# Shaping a nanobody against a DUF6916 protein

The surface covered here belongs to a DUF6916 domain-containing protein from a Burkholderiales bacterium. It combines a proline-bearing strand, a loop running from charged to hydrophobic residues, and a small neighboring patch of alanine and threonine. The binder is a 124-residue nanobody.

Target sequence: MELDHIRAEDFEAHLGKGLELRAATTALELELVALHRLPAHGMRAQPPFSLTLRGGRDVVLGQGMVVLAHPALGPLEVFLVPIGPDARGMRYEITFN

Starting nanobody: QVQLVESGGGLVQAGDSLTLSCAASGRTSSIYSMGWFRQHPGKEREFVASIRWSDGSTYYADSVKGRFTISRDDVKNMVYLQMNSLKPEDTAVYYCAAYVSPRDPDGILLPLYWGQGTQVTVSS

Numbering is sequential along each chain and follows no antibody scheme. All structures and binding outcomes are computed predictions, not measurements. Each round mutates the working design, the best so far, and is compared with it. Mutations are always in the binder, and target residues are identified as such.

## Around target R57, P85 and R91

Problem: Round 1 makes M to V at position 34 in CDR1 and L to E at position 112 in CDR3. What happens?

Solution: Predicted binding is greatly reduced, with no reliable complex, and both are discarded. M34 has no steady target contact, while L112 rests against target R57. Glutamate could pair with that arginine but also risks repelling target D58. Either mutation could be responsible.

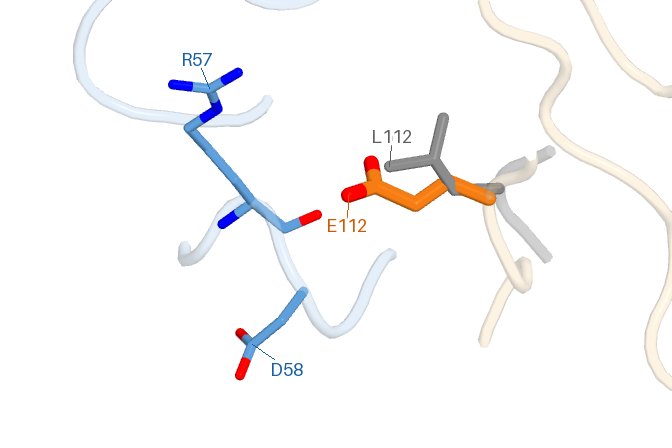
L to E at position 112 near target R57 and D58, with the old side chain gray, the new one orange and target residues blue. In every panel, a dashed line is a polar contact in that particular model; only those that persist from model to model count as bonds in the text.

Problem: Round 2 makes Y to E at position 59 in CDR2. How does it fare?

Solution: It is expected to enhance affinity greatly and enters the working design. The tyrosine hydrogen-bonds to the target I83 backbone and packs against target R91. Glutamate gives up that bond but keeps the packing and adds a salt bridge to R91, which apparently outweighs the nearby negative charge of target D86.

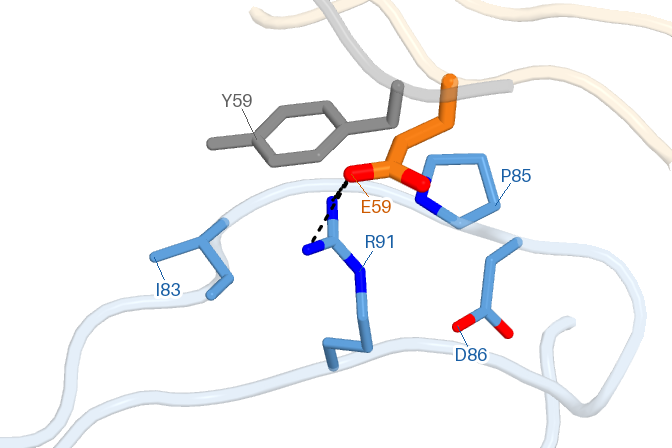
Y to E at position 59, with target I83, P85, D86 and R91.

Problem: Round 3 combines S to L at position 33 in CDR1 with D to E at position 106 in CDR3. What follows?

Solution: Predicted binding is improved, and both carry forward. Serine only grazes target P85, whereas leucine packs against it, a good nonpolar match for a proline ring. Binder F37 also reaches P85, while binder S50 loses its hydrogen bond to that backbone. Position 106 makes no steady contact either way, so leucine is the likelier contributor, though it is not isolated here.

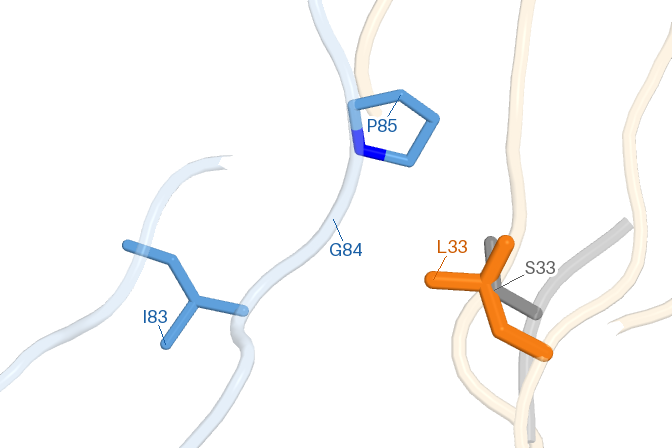
S to L at position 33, with target I83, G84 and P85.

## CDR3 and the target loop

Problem: Round 4 makes E to Y at position 59 and Y to L at position 99 in CDR3. What is the effect?

Solution: The pair is predicted to be very damaging, gives no dependable model and is dropped. Binder Y99 hydrogen-bonds to the target R57 backbone and packs against target V60 and M90. Leucine is hydrophobic but cannot supply that bond. The salt bridge from position 59 goes too, so the causes cannot be separated.

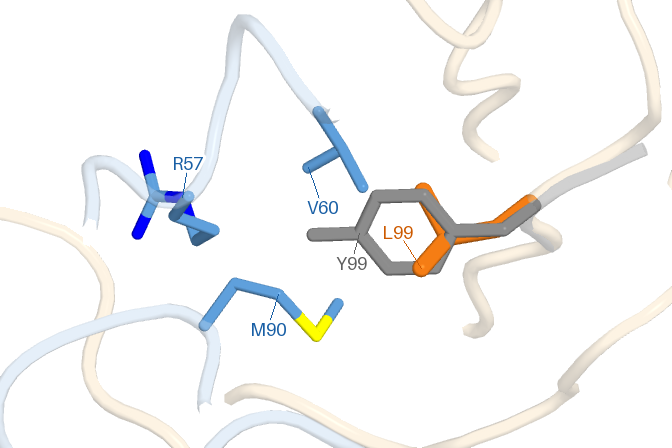
Y to L at position 99, laid onto the earlier pose, with target R57, V60 and M90.

Problem: Round 5 makes L to F at position 112. How does binding respond?

Solution: This is predicted to impair binding severely, so leucine stays. Leucine now just brushes target R57 and D58, and phenylalanine brushes only R57. Binder framework residues R45 and W114 both lose contact with R57. The ring may disturb its neighbors, although these modest changes do not fully explain the drop.

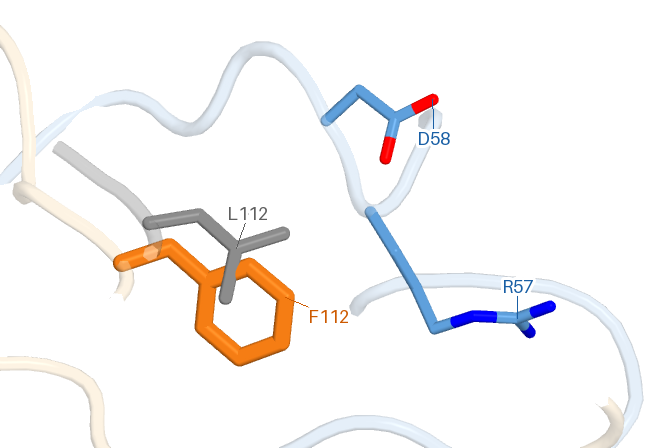
L to F at position 112, with target R57 and D58.

Problem: Round 6 pairs Y to I at position 99 with I to M at position 108, both in CDR3. What results?

Solution: Predicted binding falls sharply, the complex becomes uncertain, and neither is kept. Isoleucine lacks the ring and hydroxyl of binder Y99. Binder I108 packs against target A23, A24 and T26, and its backbone bonds to that of target G62. Flexible methionine might fit differently, but its own effect is unknown.

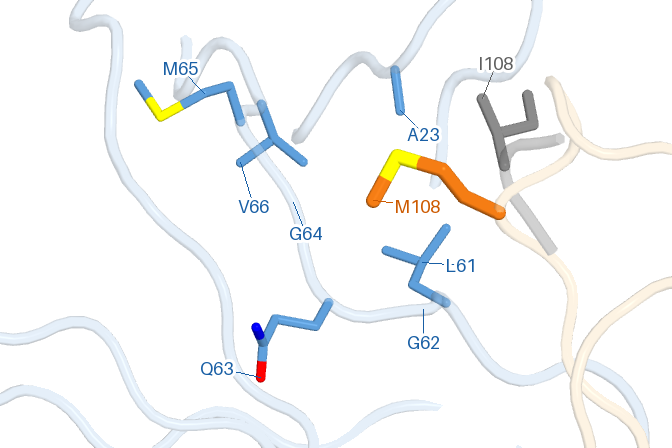
I to M at position 108, with target A23 and the stretch from L61 to V66.

Problem: Round 7 makes I to Y at position 108 and L to I at position 110 in CDR3. What do they do?

Solution: They are expected to reduce affinity and are set aside. The backbone hydrogen bonds from 108 to target G62 and from 110 to target V60 survive. However, tyrosine loses target T26, and isoleucine trades target P82 for target L61. Leucine's reach from loop to strand may matter, or tyrosine may suit the alanine patch poorly.

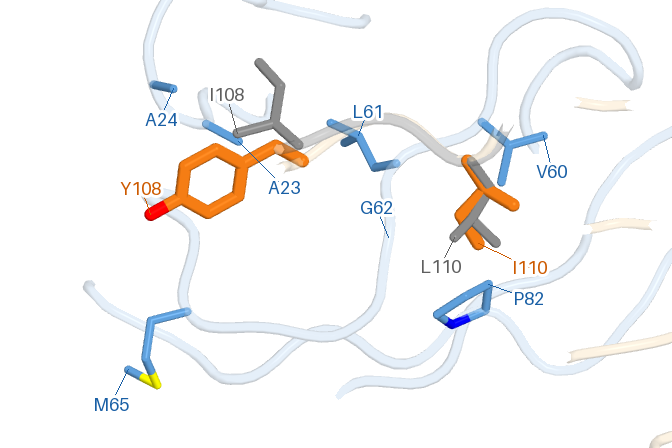
I to Y at position 108 and L to I at position 110, with target A23, A24, V60, G62 and P82.

Problem: Round 8 makes Y to R at position 32 in CDR1 and Y to H at position 99. What is the outcome?

Solution: Predicted binding is much reduced, no trustworthy arrangement emerges, and both tyrosines remain. Binder Y32 packs against target P82 and hydrogen-bonds to its backbone, a dual role that flexible, charged arginine may fill poorly. Histidine keeps a ring at 99 but is shorter and more polar. Either loss could matter.

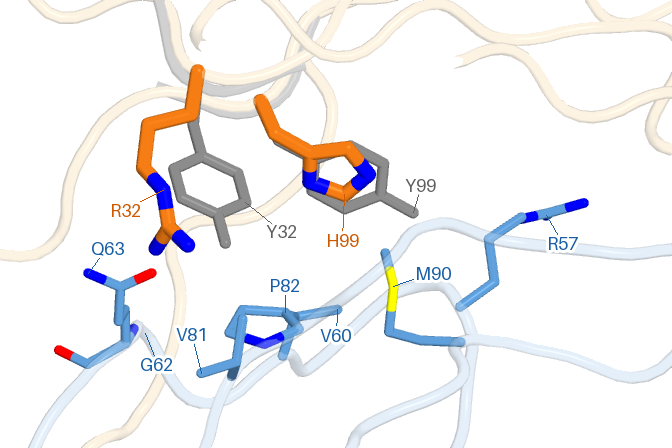
Y to R at position 32 and Y to H at position 99, laid onto the earlier pose, with target R57, V60, P82 and M90.

## The proline strand and the loop beside it

Problem: Round 9 makes Y to G at position 32 and L to P at position 33. How does this CDR1 perform?

Solution: It is predicted to be highly damaging and is not adopted. Glycine loses the tyrosine's hold on target P82, and proline packs against target I83 and G84 instead of P85. A new salt bridge between binder R52 and target E93 does not make up the difference. Both substitutions could also reshape the CDR1 backbone.

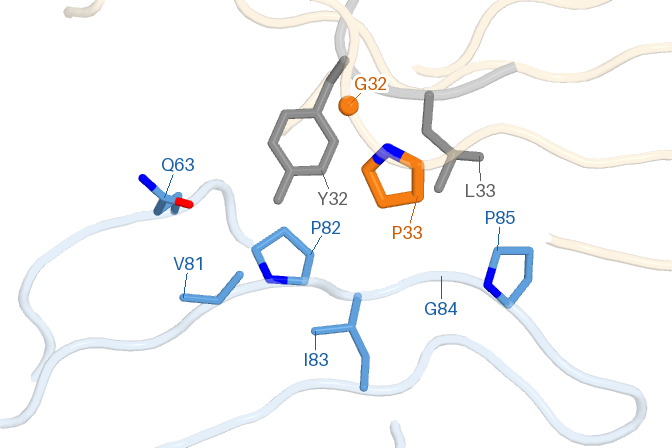
Y to G at position 32 and L to P at position 33, with target P82, I83, G84 and P85.

Problem: Round 10 combines S to G at position 50 in CDR2 with L to W at position 110. What happens?

Solution: The pair is expected to reduce affinity greatly, yields no credible complex and is discarded. Glycine removes a side chain that touches target P85. Binder L110 fits against target V60, G62 and P82, where tryptophan may be too bulky, though the round cannot establish that.

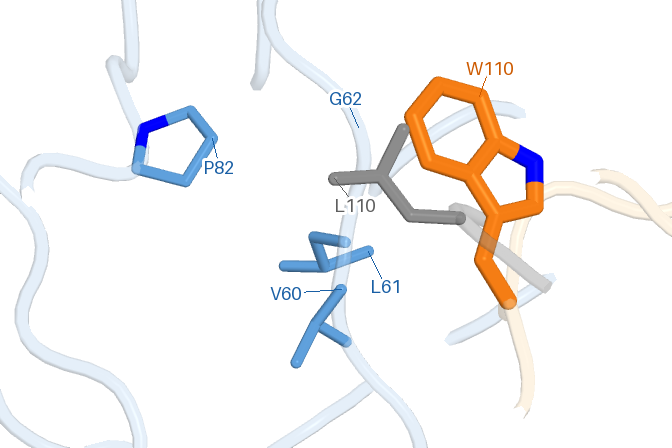
L to W at position 110, with target V60, L61, G62 and P82.

Problem: Round 11 makes Y to F at position 99 and L to P at position 109 in CDR3. How do they fare?

Solution: They are predicted to impair binding heavily, leave the fit unresolved and are dropped. Phenylalanine lacks the hydroxyl for bonding to the target R57 backbone. Binder L109 packs against target V59 and L61, and proline could both shrink that contact and distort the adjacent backbone pairing. The hydroxyl's importance is therefore not isolated.

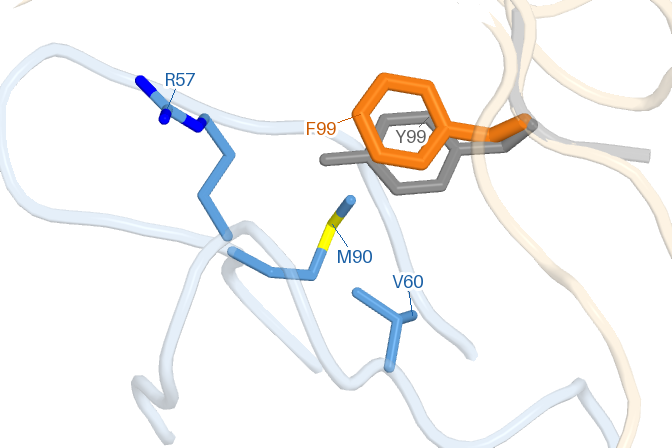
Y to F at position 99, laid onto the earlier pose, with target R57, V60 and M90.

Problem: Round 12 makes Y to S at position 99. What is the effect?

Solution: Predicted binding is greatly reduced, with no reliable model, so tyrosine stays. Serine has a hydroxyl but is probably too short to reach the target R57 backbone or cover target V60 and M90. This lone mutation shows the position's sensitivity directly, and suggests it contributes to the earlier paired losses.

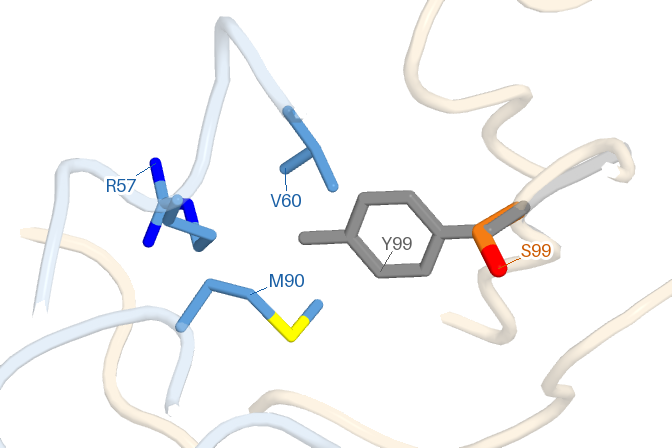
Y to S at position 99, laid onto the earlier pose, with target R57, V60 and M90.

Problem: Round 13 makes S to F at position 50 and L to V at position 109. What follows?

Solution: Predicted binding is essentially unchanged, and the working design stays as it is. Phenylalanine, like serine, packs against target P85, while binder L33 shifts from P85 to target G84 and M90. The shorter valine keeps target V59 but loses target L61. Both may be neutral, or a gain may offset a loss.

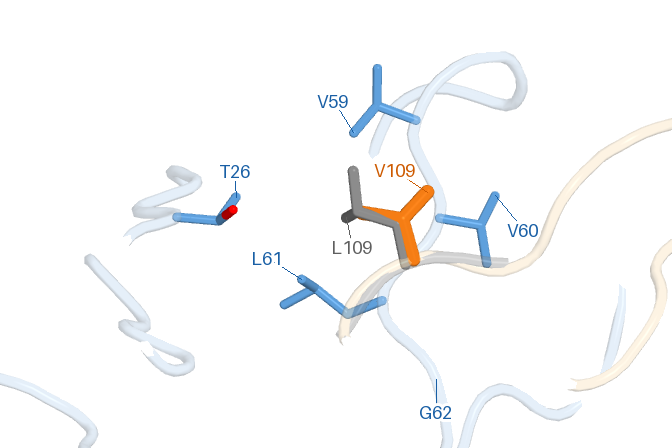
L to V at position 109, with target T26, V59, V60, L61 and G62.

## The flanks and center of the site

Problem: Round 14 pairs E to Y at position 59 with I to A at position 108. What results?

Solution: The pair is predicted to be advantageous and becomes the working design. Tyrosine gives up the salt bridge and packs against target D86 and R91. Alanine keeps target A23 and the backbone bond to target G62 but releases target A24 and T26. Binder L109 picks up T26, and binder Y32 gains a hydrogen bond to target Q63.

A smaller residue may let CDR3 settle differently, but neither mutation can be credited alone. Given round 2, the preference at 59 may depend on the surrounding sequence.

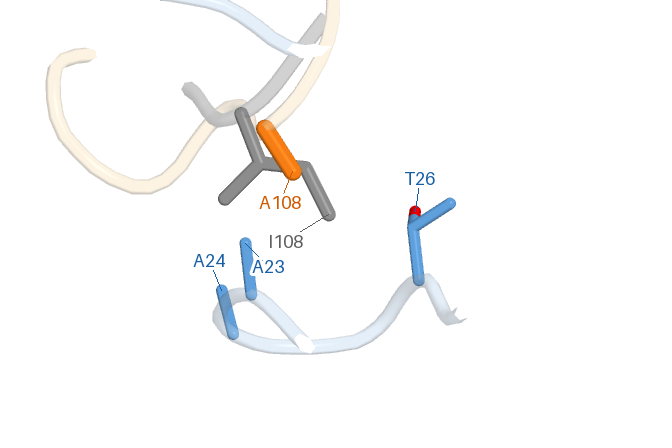
I to A at position 108, with target A23, A24 and T26.

Problem: Round 15 makes S to R at position 50 and Y to F at position 59. How does this CDR2 perform?

Solution: It is expected to reduce affinity sharply, produces no convincing complex and is not kept. Arginine brings a long, charged side chain to the nonpolar ring of target P85. Phenylalanine removes a hydroxyl beside target D86 and R91. Either could be unfavorable.

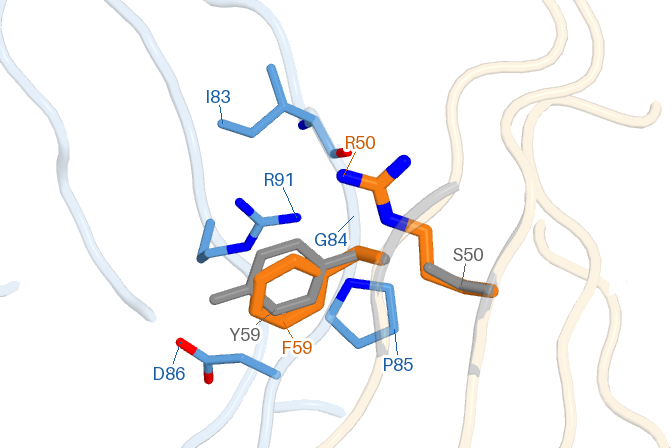
S to R at position 50 and Y to F at position 59, laid onto the earlier pose, with target P85, D86 and R91.

Problem: Round 16 makes L to T at position 33. How does binding respond?

Solution: Predicted binding is reduced, and leucine is retained. Threonine only skims target G84 and P85, and binder F37 also loses P85. New hydrogen bonds from binder S50 to the P85 backbone and from binder Y59 to target R91 do not compensate. This supports the inference from round 3 that nonpolar cover suits this proline.

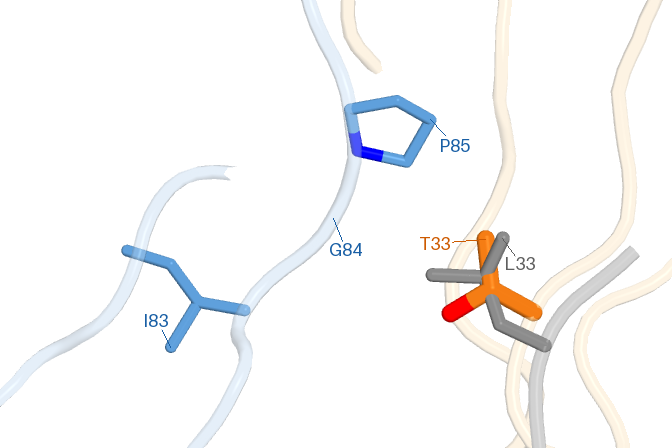
L to T at position 33, with target I83, G84 and P85.

Problem: Round 17 makes L to G at position 110 and L to Y at position 112. What is the outcome?

Solution: These are predicted to be very damaging, give no dependable structure and are discarded. Glycine removes the side chain spanning target V60, G62 and P82. At 112, where leucine now packs against target D58, tyrosine introduces a ring like that of round 5. Both are plausible causes.

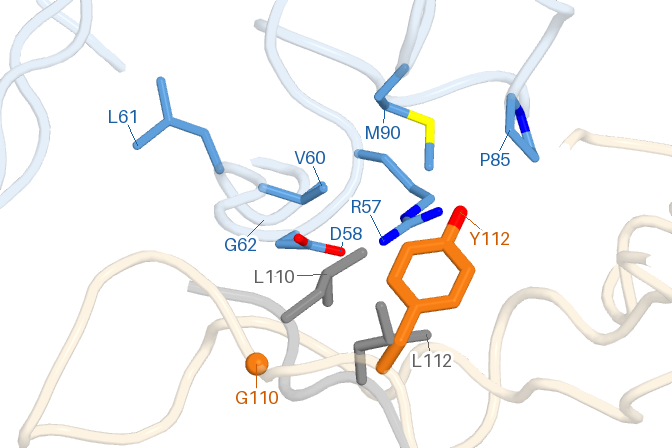
L to G at position 110 and L to Y at position 112, laid onto the earlier pose, with target R57, D58, V60 and G62.

Problem: Round 18 combines Y to I at position 59 with Y to R at position 99. What happens?

Solution: Predicted binding drops steeply, the placement becomes uncertain, and neither carries forward. Isoleucine offers no polar group to target D86 and R91. Arginine would put positive charge beside hydrophobic target V60 and M90 and near target R57, a probable mismatch, though the effects are confounded.

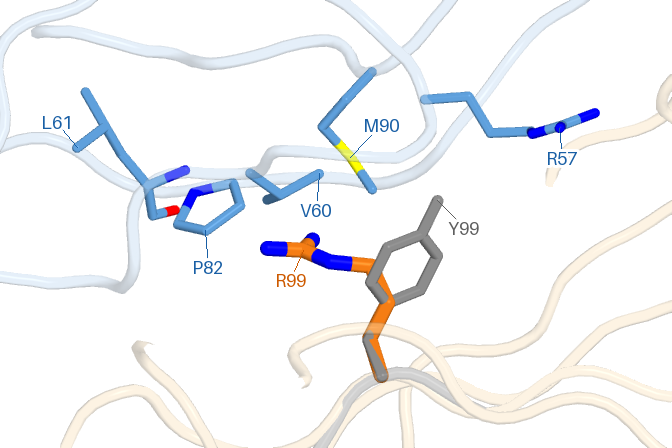
Y to R at position 99, laid onto the earlier pose, with target R57, V60 and M90.

Problem: Round 19 makes Y to V at position 59 and Y to Q at position 99. How do they fare?

Solution: They are predicted to impair binding greatly, with no trustworthy complex, so both tyrosines stay. Valine is probably too short to cover target D86 and R91. Glutamine can hydrogen-bond but lacks a ring for target V60 and M90. The change at 99 might suffice to explain the loss.

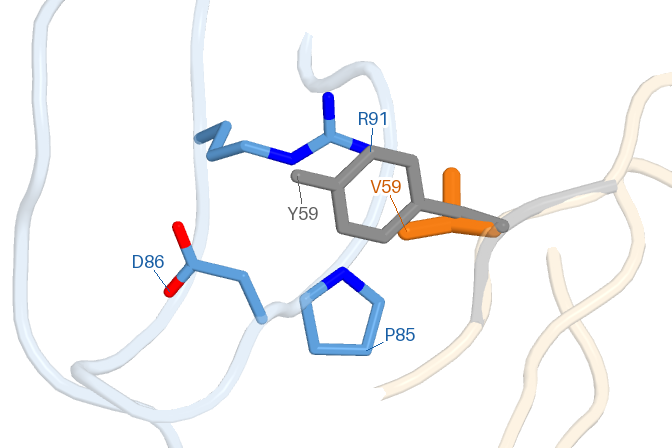
Y to V at position 59, laid onto the earlier pose, with target P85, D86 and R91.

## The whole interface

The best design comes from round 14. It differs from the start by S to L at position 33, D to E at position 106 and I to A at position 108. Its interface is modelled with confidence, and its predicted binding is greatly improved over the start.

Final nanobody: QVQLVESGGGLVQAGDSLTLSCAASGRTSSIYLMGWFRQHPGKEREFVASIRWSDGSTYYADSVKGRFTISRDDVKNMVYLQMNSLKPEDTAVYYCAAYVSPRDPEGALLPLYWGQGTQVTVSS

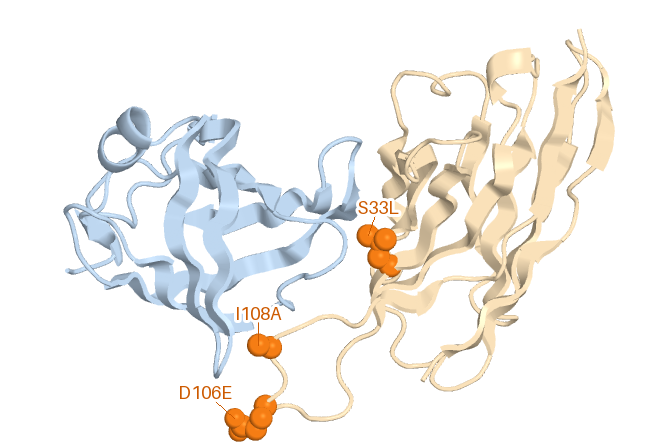
The final complex, with the target pale blue, the binder pale orange and side chains that differ from the start as orange spheres.

Along the target loop, the predictions favor binder Y99, bonding to the target R57 backbone while covering target V60 and M90. Every variant replacing it fares far worse, though only serine is tested alone. Binder positions 108 and 110 pair their backbones with target G62 and V60. Alanine serves at 108, leucine at 110 and an aliphatic residue at 109.

On the target strand, the predictions favor binder Y32 against target P82 and nonpolar cover for target P85 from binder L33, F37 and F47. Beside target R91, binder position 59 can take glutamate or tyrosine, depending on context.

They disfavor replacing Y99, a small polar residue at 33 and an aromatic ring at 112. Less certainly, because the evidence comes from paired mutations, they also disfavor losing Y32, proline at 33 or 109, arginine at 50 and large size changes at 110.